# Designing a minibinder against a DOG1 domain-containing protein

The target is a bacterial DOG1 domain-containing protein.

Target sequence: MDGAVVERLRALHPETTASLLATEAEAAASTDPSILQLCHHRLAHMLGGEVSSPATAVDPAKLAALDSWWDSPLFTDAERAHLAFTEQYVLSVGSISDADVDKLLEFGSPRQVYDFVNALFVMDQVQRLEMVARVVL

Starting minibinder: MTPEEAKKELKELIEKRNKEAQIFQDKVEAVLEIKESATFESEEEKEEFLELIAMGVLEGYAEALKKNIKEGREKFEKLKKES

Predicted complex (target, then binder):
């Protein structure tokens, strides 16, 4: 989350802000950081925003190719599966199918898939909160 | 846990998150409508009101996120022990 937004939120509600940051960090630490960062960047772009934090775990060439990831040879099958899931999650979470989940299960245990989906949810919601805070606060 | 149990738990998580995201989005849209259309006596009054509403939305949202992380982890640990 952007540092200026964090400081404004901390000034208004220090305990809630601390809890939010701890939750974000816990969720992010539960899953593969490179896949999560790719999916976070794709999600932010689809929402019309940008990721505020530095991309420390992702090849800059992959970030540059992310707008057309489906046509790029840079991405592994695992990365492609998680990116496809992320797009479906953003477009219509209610339309996520058994096949969408099965595809993720090709690359991880049920626990790992659960942790990724939970981390993706937290990233989505933190991204939306940041975008709203920039407008309202 | 079996693959079927995992898919069921993931779909329940996704559906719960979608409902919470919609509630949050509805609150955000209400705040933006007030910002766009409500009448205030001053910019200071407007800023104070918007900050109060934003704080309430943020607090409720952060608590929902923390609760959902905890509940999801506890449910998964319970299913793991049963398998």
């Amino acid at each position: 989350m952007d540092g200026a937004v964090v400081e404004r939120l901390r000034a208004l509600h220090p305990e809630t802000t601390a809890s939010l940051l701890a939750t974000e960090a816990e969720a992010a630490a539960s899953t593969d950081p490179s896949i999560l960062q790719l999916c976070h960047h794709r999600l932010a772009h689809m929402l019309g925003g940008e990721v505020s934090s530095p991309a420390t775990a992702v090849d800059p060439a992959k970030l540059a190719a992310l707008d057309s990831w489906w046509d790029s040879p840079l991405f592994t099958d695992a990365e492609r599966a998680h990116l496809a899931f992320t797009e479906q999650y953003v477009l219509s979470v209610g339309s996520i199918s058994d096949a969408d989940v099965d595809k993720l299960l090709e690359f991880g245990s049920p626990r790992q898939v659960y942790d990724f989906v939970n981390a993706l949810f937290v990233m989505d919601q933190v991204q939306r909160l940041e975008m709203v805070a920039r407008v309202v606060l | 846990m079996t693959p079927e149990e995992a898919k069921k738990e993931l779909k329940e998580l996704i559906e719960k998150r979608n409902k919470e995201a919609q509630i949050f989005q509805d609150k955000v849209e209400a705040v933006l409508e007030i910002k766009e259309s409500a009448t205030f006596e001053s910019e200071e009054e407007k800023e104070e009101f918007l900050e109060l509403i934003a704080m309430g939305v943020l607090e409720g949202y952060a608590e929902a996120l923390k609760k959902n992380i905890k509940e999801g982890r506890e449910k998964f640990e319970k299913l793991k022990k049963e398998s």

All structures and effects on binding described here come from computation, not from experiment.

## The middle of the first helix

The first design carries R17Q, and predicted affinity increases. In the binder's first helix, Arg17 hydrogen-bonds to the target's Asn118 and rests against Phe121. Glutamine keeps both contacts and adds a hydrogen bond to the target's Tyr89, so its shorter, neutral side chain seems better placed among these polar groups. The mutation is carried forward.

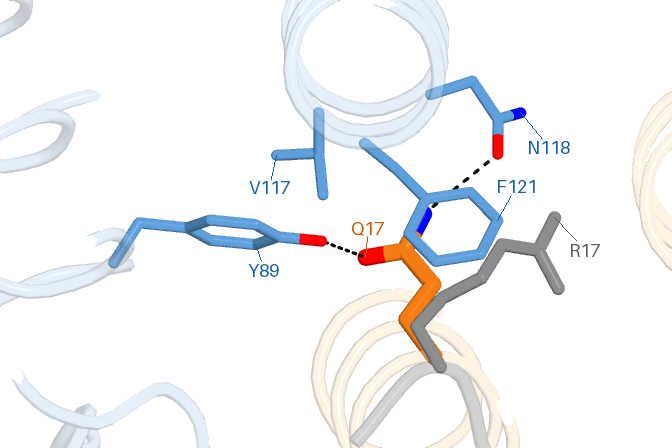
R17Q, with the old side chain in gray, the new one in orange, and target residues Tyr89, Val117, Asn118 and Phe121 in blue. Throughout, dashed lines are the polar contacts of just the one model drawn; the text counts only contacts that most of the models share.

With Q17I, the design comes out behind in the prediction. Isoleucine's side chain cannot form glutamine's hydrogen bonds, which may be the cause, but the modelled complex is too uncertain to show what it touches.

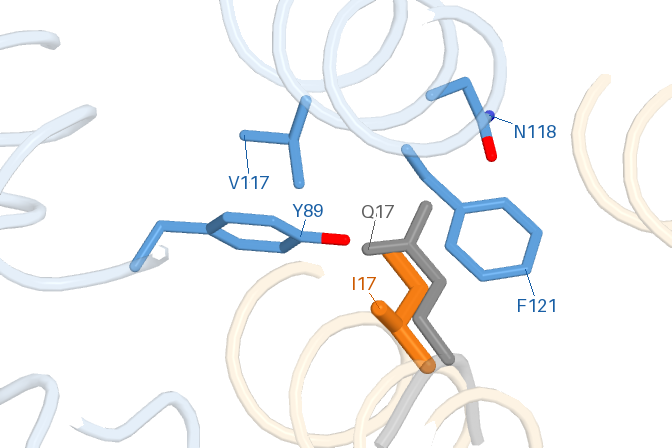
Q17I beside the target's Tyr89, Asn118 and Phe121.

Q17Y also lowers predicted affinity. Tyrosine lies against the target's Val117, Asn118 and Phe121 and still hydrogen-bonds to Asn118, but the bond to Tyr89 is gone. Extra packing apparently cannot replace it, and the binder keeps Gln17.

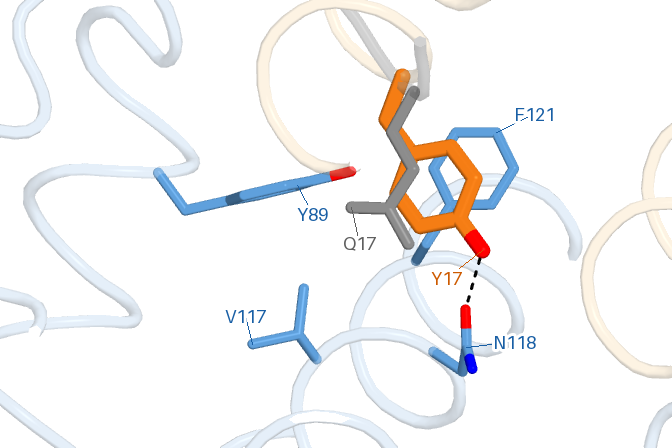
Q17Y among target residues Tyr89, Val117, Asn118 and Phe121.

One turn along the helix, E20H leaves predicted affinity about the same. The binder's Glu20 only grazes the target's Phe121, whereas histidine settles against the ring. The closer contact brings no clear benefit, so glutamate stays.

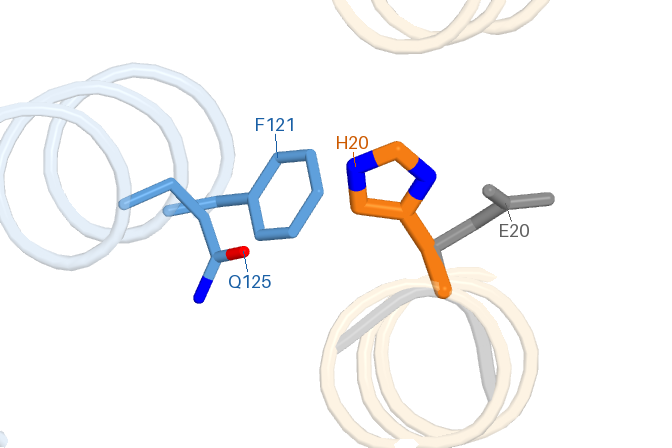
E20H near the target's Phe121 and Gln125.

The Q25E design draws level with the best design so far in the prediction. Glutamate turns a faint contact with the target's Arg128 into a salt bridge, while the binder's Lys35 loses its hydrogen bond to the target backbone at Val135. The two effects may cancel, and the mutation is set aside.

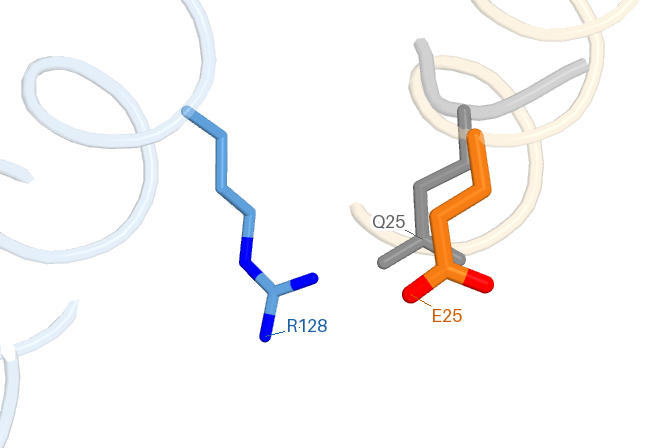
Q25E and the target's Arg128.

## Packing and charge across the two helices

In the second helix, L65A makes little difference to predicted affinity. The binder's Leu65 sits against the target's Thr23, Phe121 and Val122, which alanine hardly reaches. Contacts shift elsewhere, with the binder's Asn18 gaining a hydrogen bond to the target backbone at Gly94, and this may compensate. Leucine is retained.

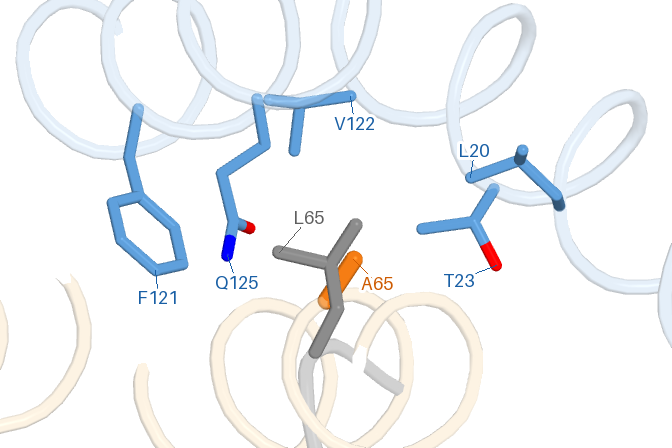
L65A facing target residues Thr23, Phe121 and Val122.

The same substitution in the first helix, L13A, decreases predicted affinity. The binder's Leu13 spans the target's Tyr114, Val117 and Asn118, but alanine reaches only Tyr114. This stretch of target helix probably needs the cover of a larger hydrophobic side chain, and leucine stays.

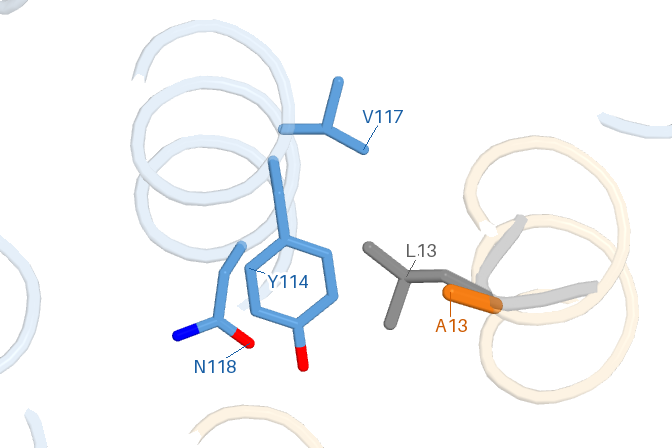
L13A against the target's Tyr114, Val117 and Asn118.

Predicted affinity holds steady with R73Q. Arg73, in the binder's second helix, forms salt bridges with the target's Glu26 and Asp115 but also lies near its positively charged Arg111. Glutamine gives up the attraction and the repulsion together, perhaps an even trade, and is not adopted.

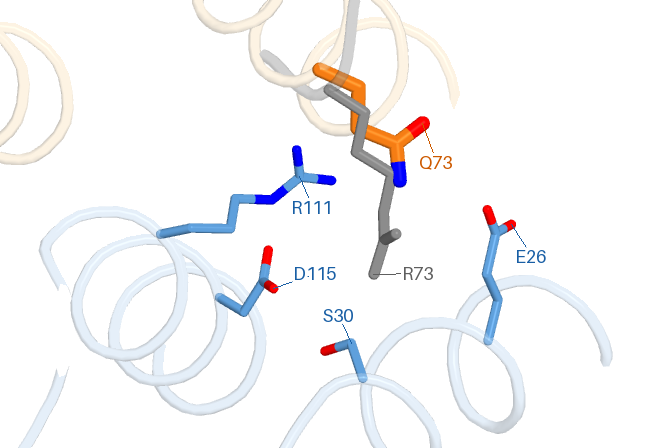
R73Q with target residues Glu26, Ser30, Arg111 and Asp115.

A turn further on, F76V is also neutral in the prediction. Phenylalanine covers the target's Pro110 and Arg111, while valine meets Arg111, Tyr114 and Asp115, and the binder's Glu77 loses its salt bridge to Arg111. The site seems to accept either packing arrangement. The binder keeps Phe76.

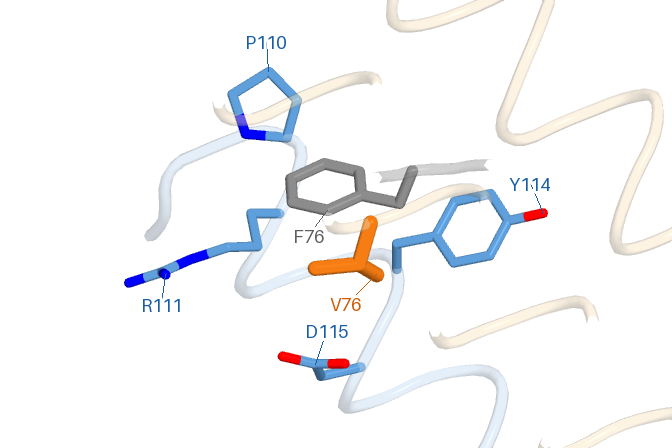
F76V beside the target's Pro110, Arg111, Tyr114 and Asp115.

The next design changes both helices with I14L/G72S, and it comes out ahead in the prediction. The binder's Ile14 touches the target's Ile96, whereas leucine extends into a hydrophobic pocket of Phe85, Tyr89, Val93, Ile96 and Val117. At binder position 72, serine rests on the target's Tyr114, which glycine only brushed. Either change could help, and this design alone cannot separate them. Both are carried forward.

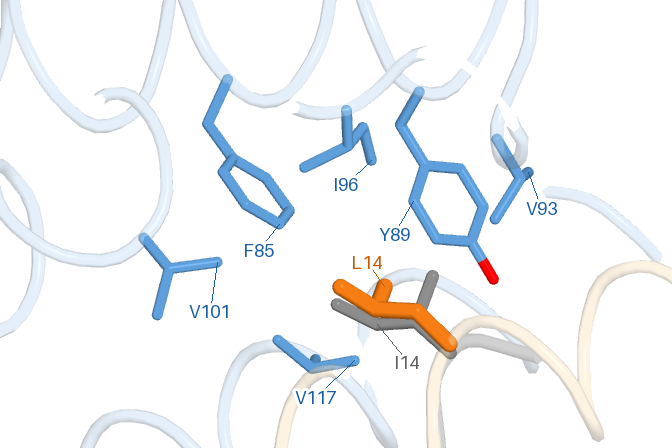
I14L among target residues Phe85, Tyr89, Val93, Ile96 and Val117.

Predicted affinity increases again with I69L, in the second helix. Isoleucine contacts the target's Asn118 and Val122, while leucine keeps Asn118 and trades Val122 for Glu26 and Ala27 on another target helix. Leucine branches further from the backbone and generally suits helices better, which may help it bridge the two. The binder's Tyr61 also gains a hydrogen bond to the target's Gln125. This becomes the best design so far.

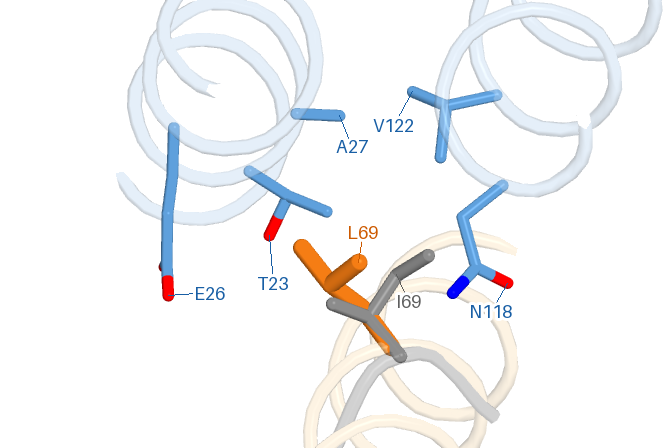
I69L with the target's Glu26, Ala27, Asn118 and Val122.

## Around the target's Tyr89, Arg111 and Asn118

Q17L puts the design far behind in the prediction. By now the binder's Gln17 hydrogen-bonds to the target's Tyr89, Asn118 and the backbone of Val117. Leucine preserves only the packing against Phe121. Because the two side chains are similar in size, the large drop points to the lost hydrogen bonds, and glutamine remains.

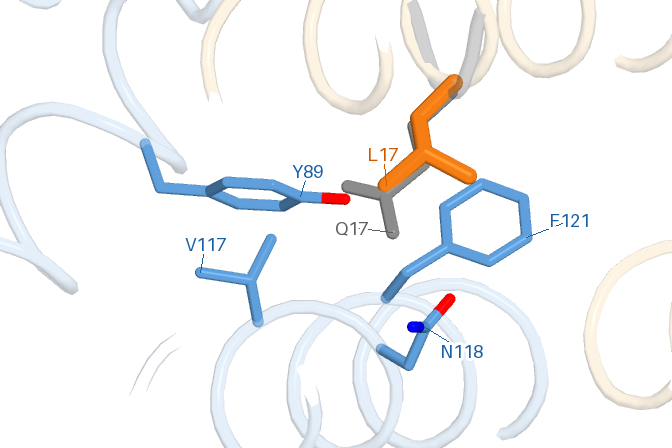
Q17L next to target residues Tyr89, Val117, Asn118 and Phe121.

Reversing a charge near the end of the second helix, K80E increases predicted affinity. The binder's Lys80 places a positive charge beside the target's Arg111, and glutamate replaces that repulsion with a salt bridge. The binder's Glu77 loses its own bridge to that arginine in this model, so relief of the repulsion may be the larger effect. The mutation is kept.

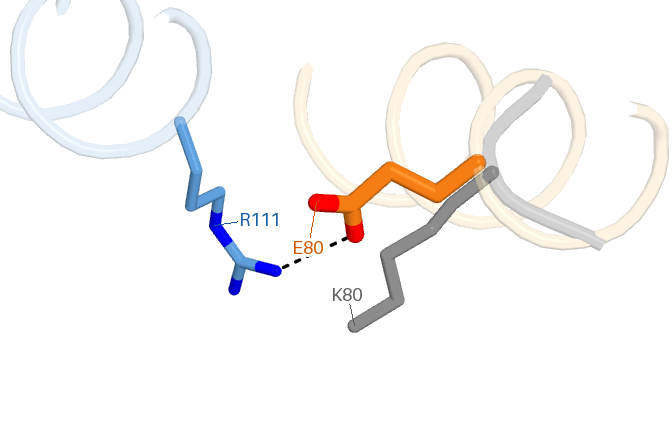
K80E and the target's Arg111.

L69F brings no real change in predicted affinity. Phenylalanine keeps leucine's contacts with the target's Glu26, Ala27 and Asn118 and adds Val122, but the binder's Gln17 loses its hydrogen bond to Asn118. There appears to be room for a ring without any net reward for it, so leucine stays.

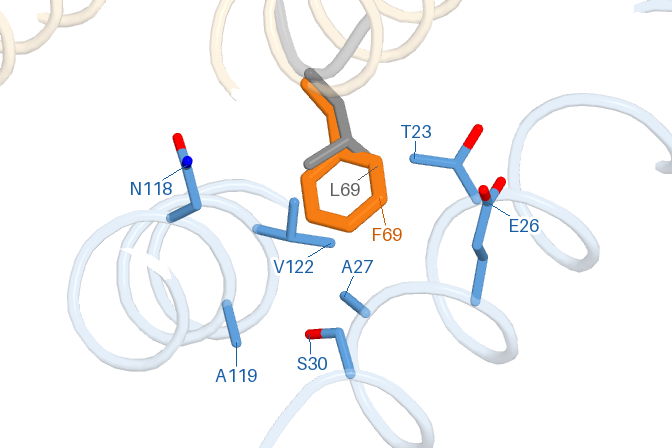
L69F among the target's Glu26, Ala27, Asn118 and Val122.

The reversion L14I ties with the best design so far in the prediction. Isoleucine withdraws from most of the target's pocket and touches only Ile96, so leucine's broader packing matters less than it looks. This suggests that G72S supplied much of the earlier joint gain, although the binder has since changed elsewhere. It retains Leu14.

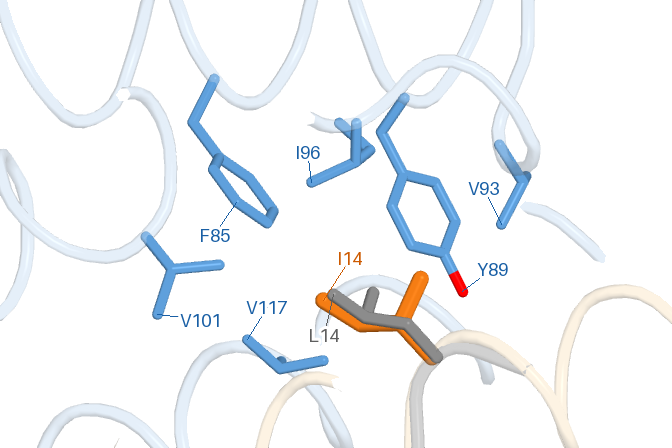
L14I with target residues Phe85, Tyr89, Val93, Ile96 and Val117.

## The target's terminal helices

With V28N, in the binder's first helix, the design comes out ahead in the prediction. Valine and asparagine both lie against the target's Val132, so the local contact does not explain the gain. Further along, the binder's Leu32 now meets the target's Val135, and its Lys35 hydrogen-bonds to that residue's backbone. The helix may be seated a little differently, though some packing is lost elsewhere. Asparagine is carried forward.

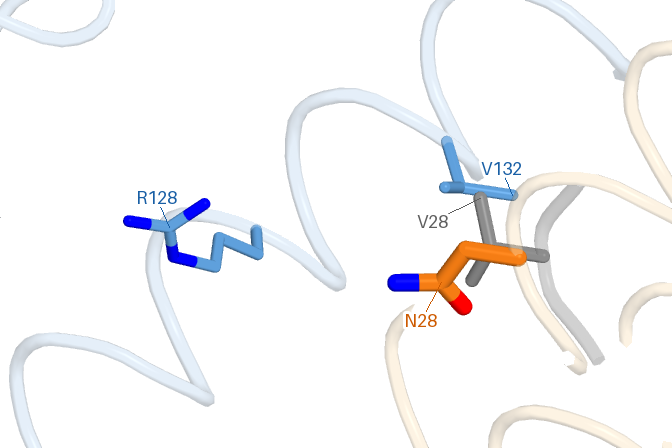
V28N near the target's Arg128 and Val132.

In the second helix, L58R decreases predicted affinity. The binder's Leu58 nestles against the target's Leu9, His13 and Thr16. Arginine keeps the latter two but loses Leu9, and its charge is probably a poor match for this partly hydrophobic patch. The mutation is dropped.

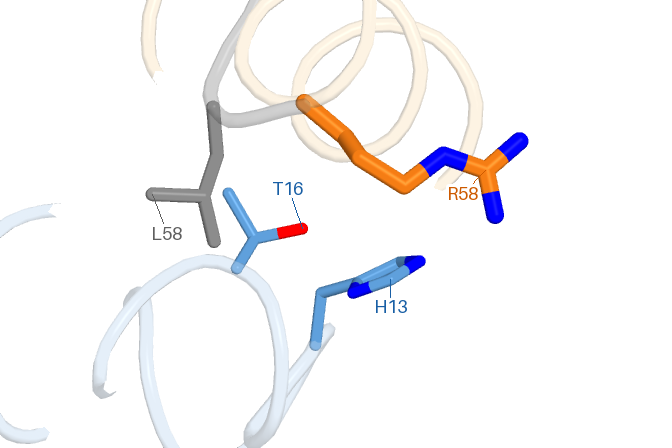
L58R beside the target's His13 and Thr16, with the old binder superimposed on the new pose.

## What this target wants from a binder

The best design overall carries I14L/R17Q/V28N/I69L/G72S/K80E. Its predicted affinity is far higher than that of the starting design, and its interface is modelled with confidence.

Final sequence: MTPEEAKKELKELLEKQNKEAQIFQDKNEAVLEIKESATFESEEEKEEFLELIAMGVLEGYAEALKKNLKESREKFEKLEKES

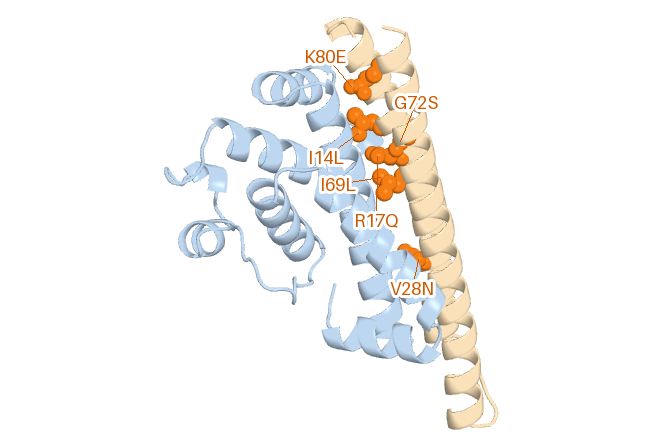
The whole final complex, with the target in pale blue, the binder in pale orange and side chains that differ from the start as orange spheres.

The predictions favor two helices that pack along the target around a well-placed polar residue, glutamine at binder position 17. Of the side chains tried there, only glutamine is seen to hydrogen-bond to the target's Tyr89. Arginine, isoleucine and tyrosine all do worse, and leucine much worse.

Around it, the predictions favor leucine at binder position 13, over the target's Tyr114 and Val117, and at 58, against its Leu9. Position 69 does well with leucine or phenylalanine, both of which reach the target's Glu26 and Ala27. Position 14 accepts leucine or isoleucine, and serine at 72, against the target's Tyr114, probably helps. Toward the ends of the interface, the preferred residues are glutamate at 80, facing the target's Arg111, and asparagine at 28, for less obvious reasons.

The changes to avoid are a hydrophobic replacement for the binder's Gln17, trimming its Leu13 to alanine, arginine at 58 and a positive charge at 80. The substitutions tried at 20, 25, 65, 73 and 76 hardly move predicted affinity, so a contact gained or lost is best judged together with whatever shifts around it.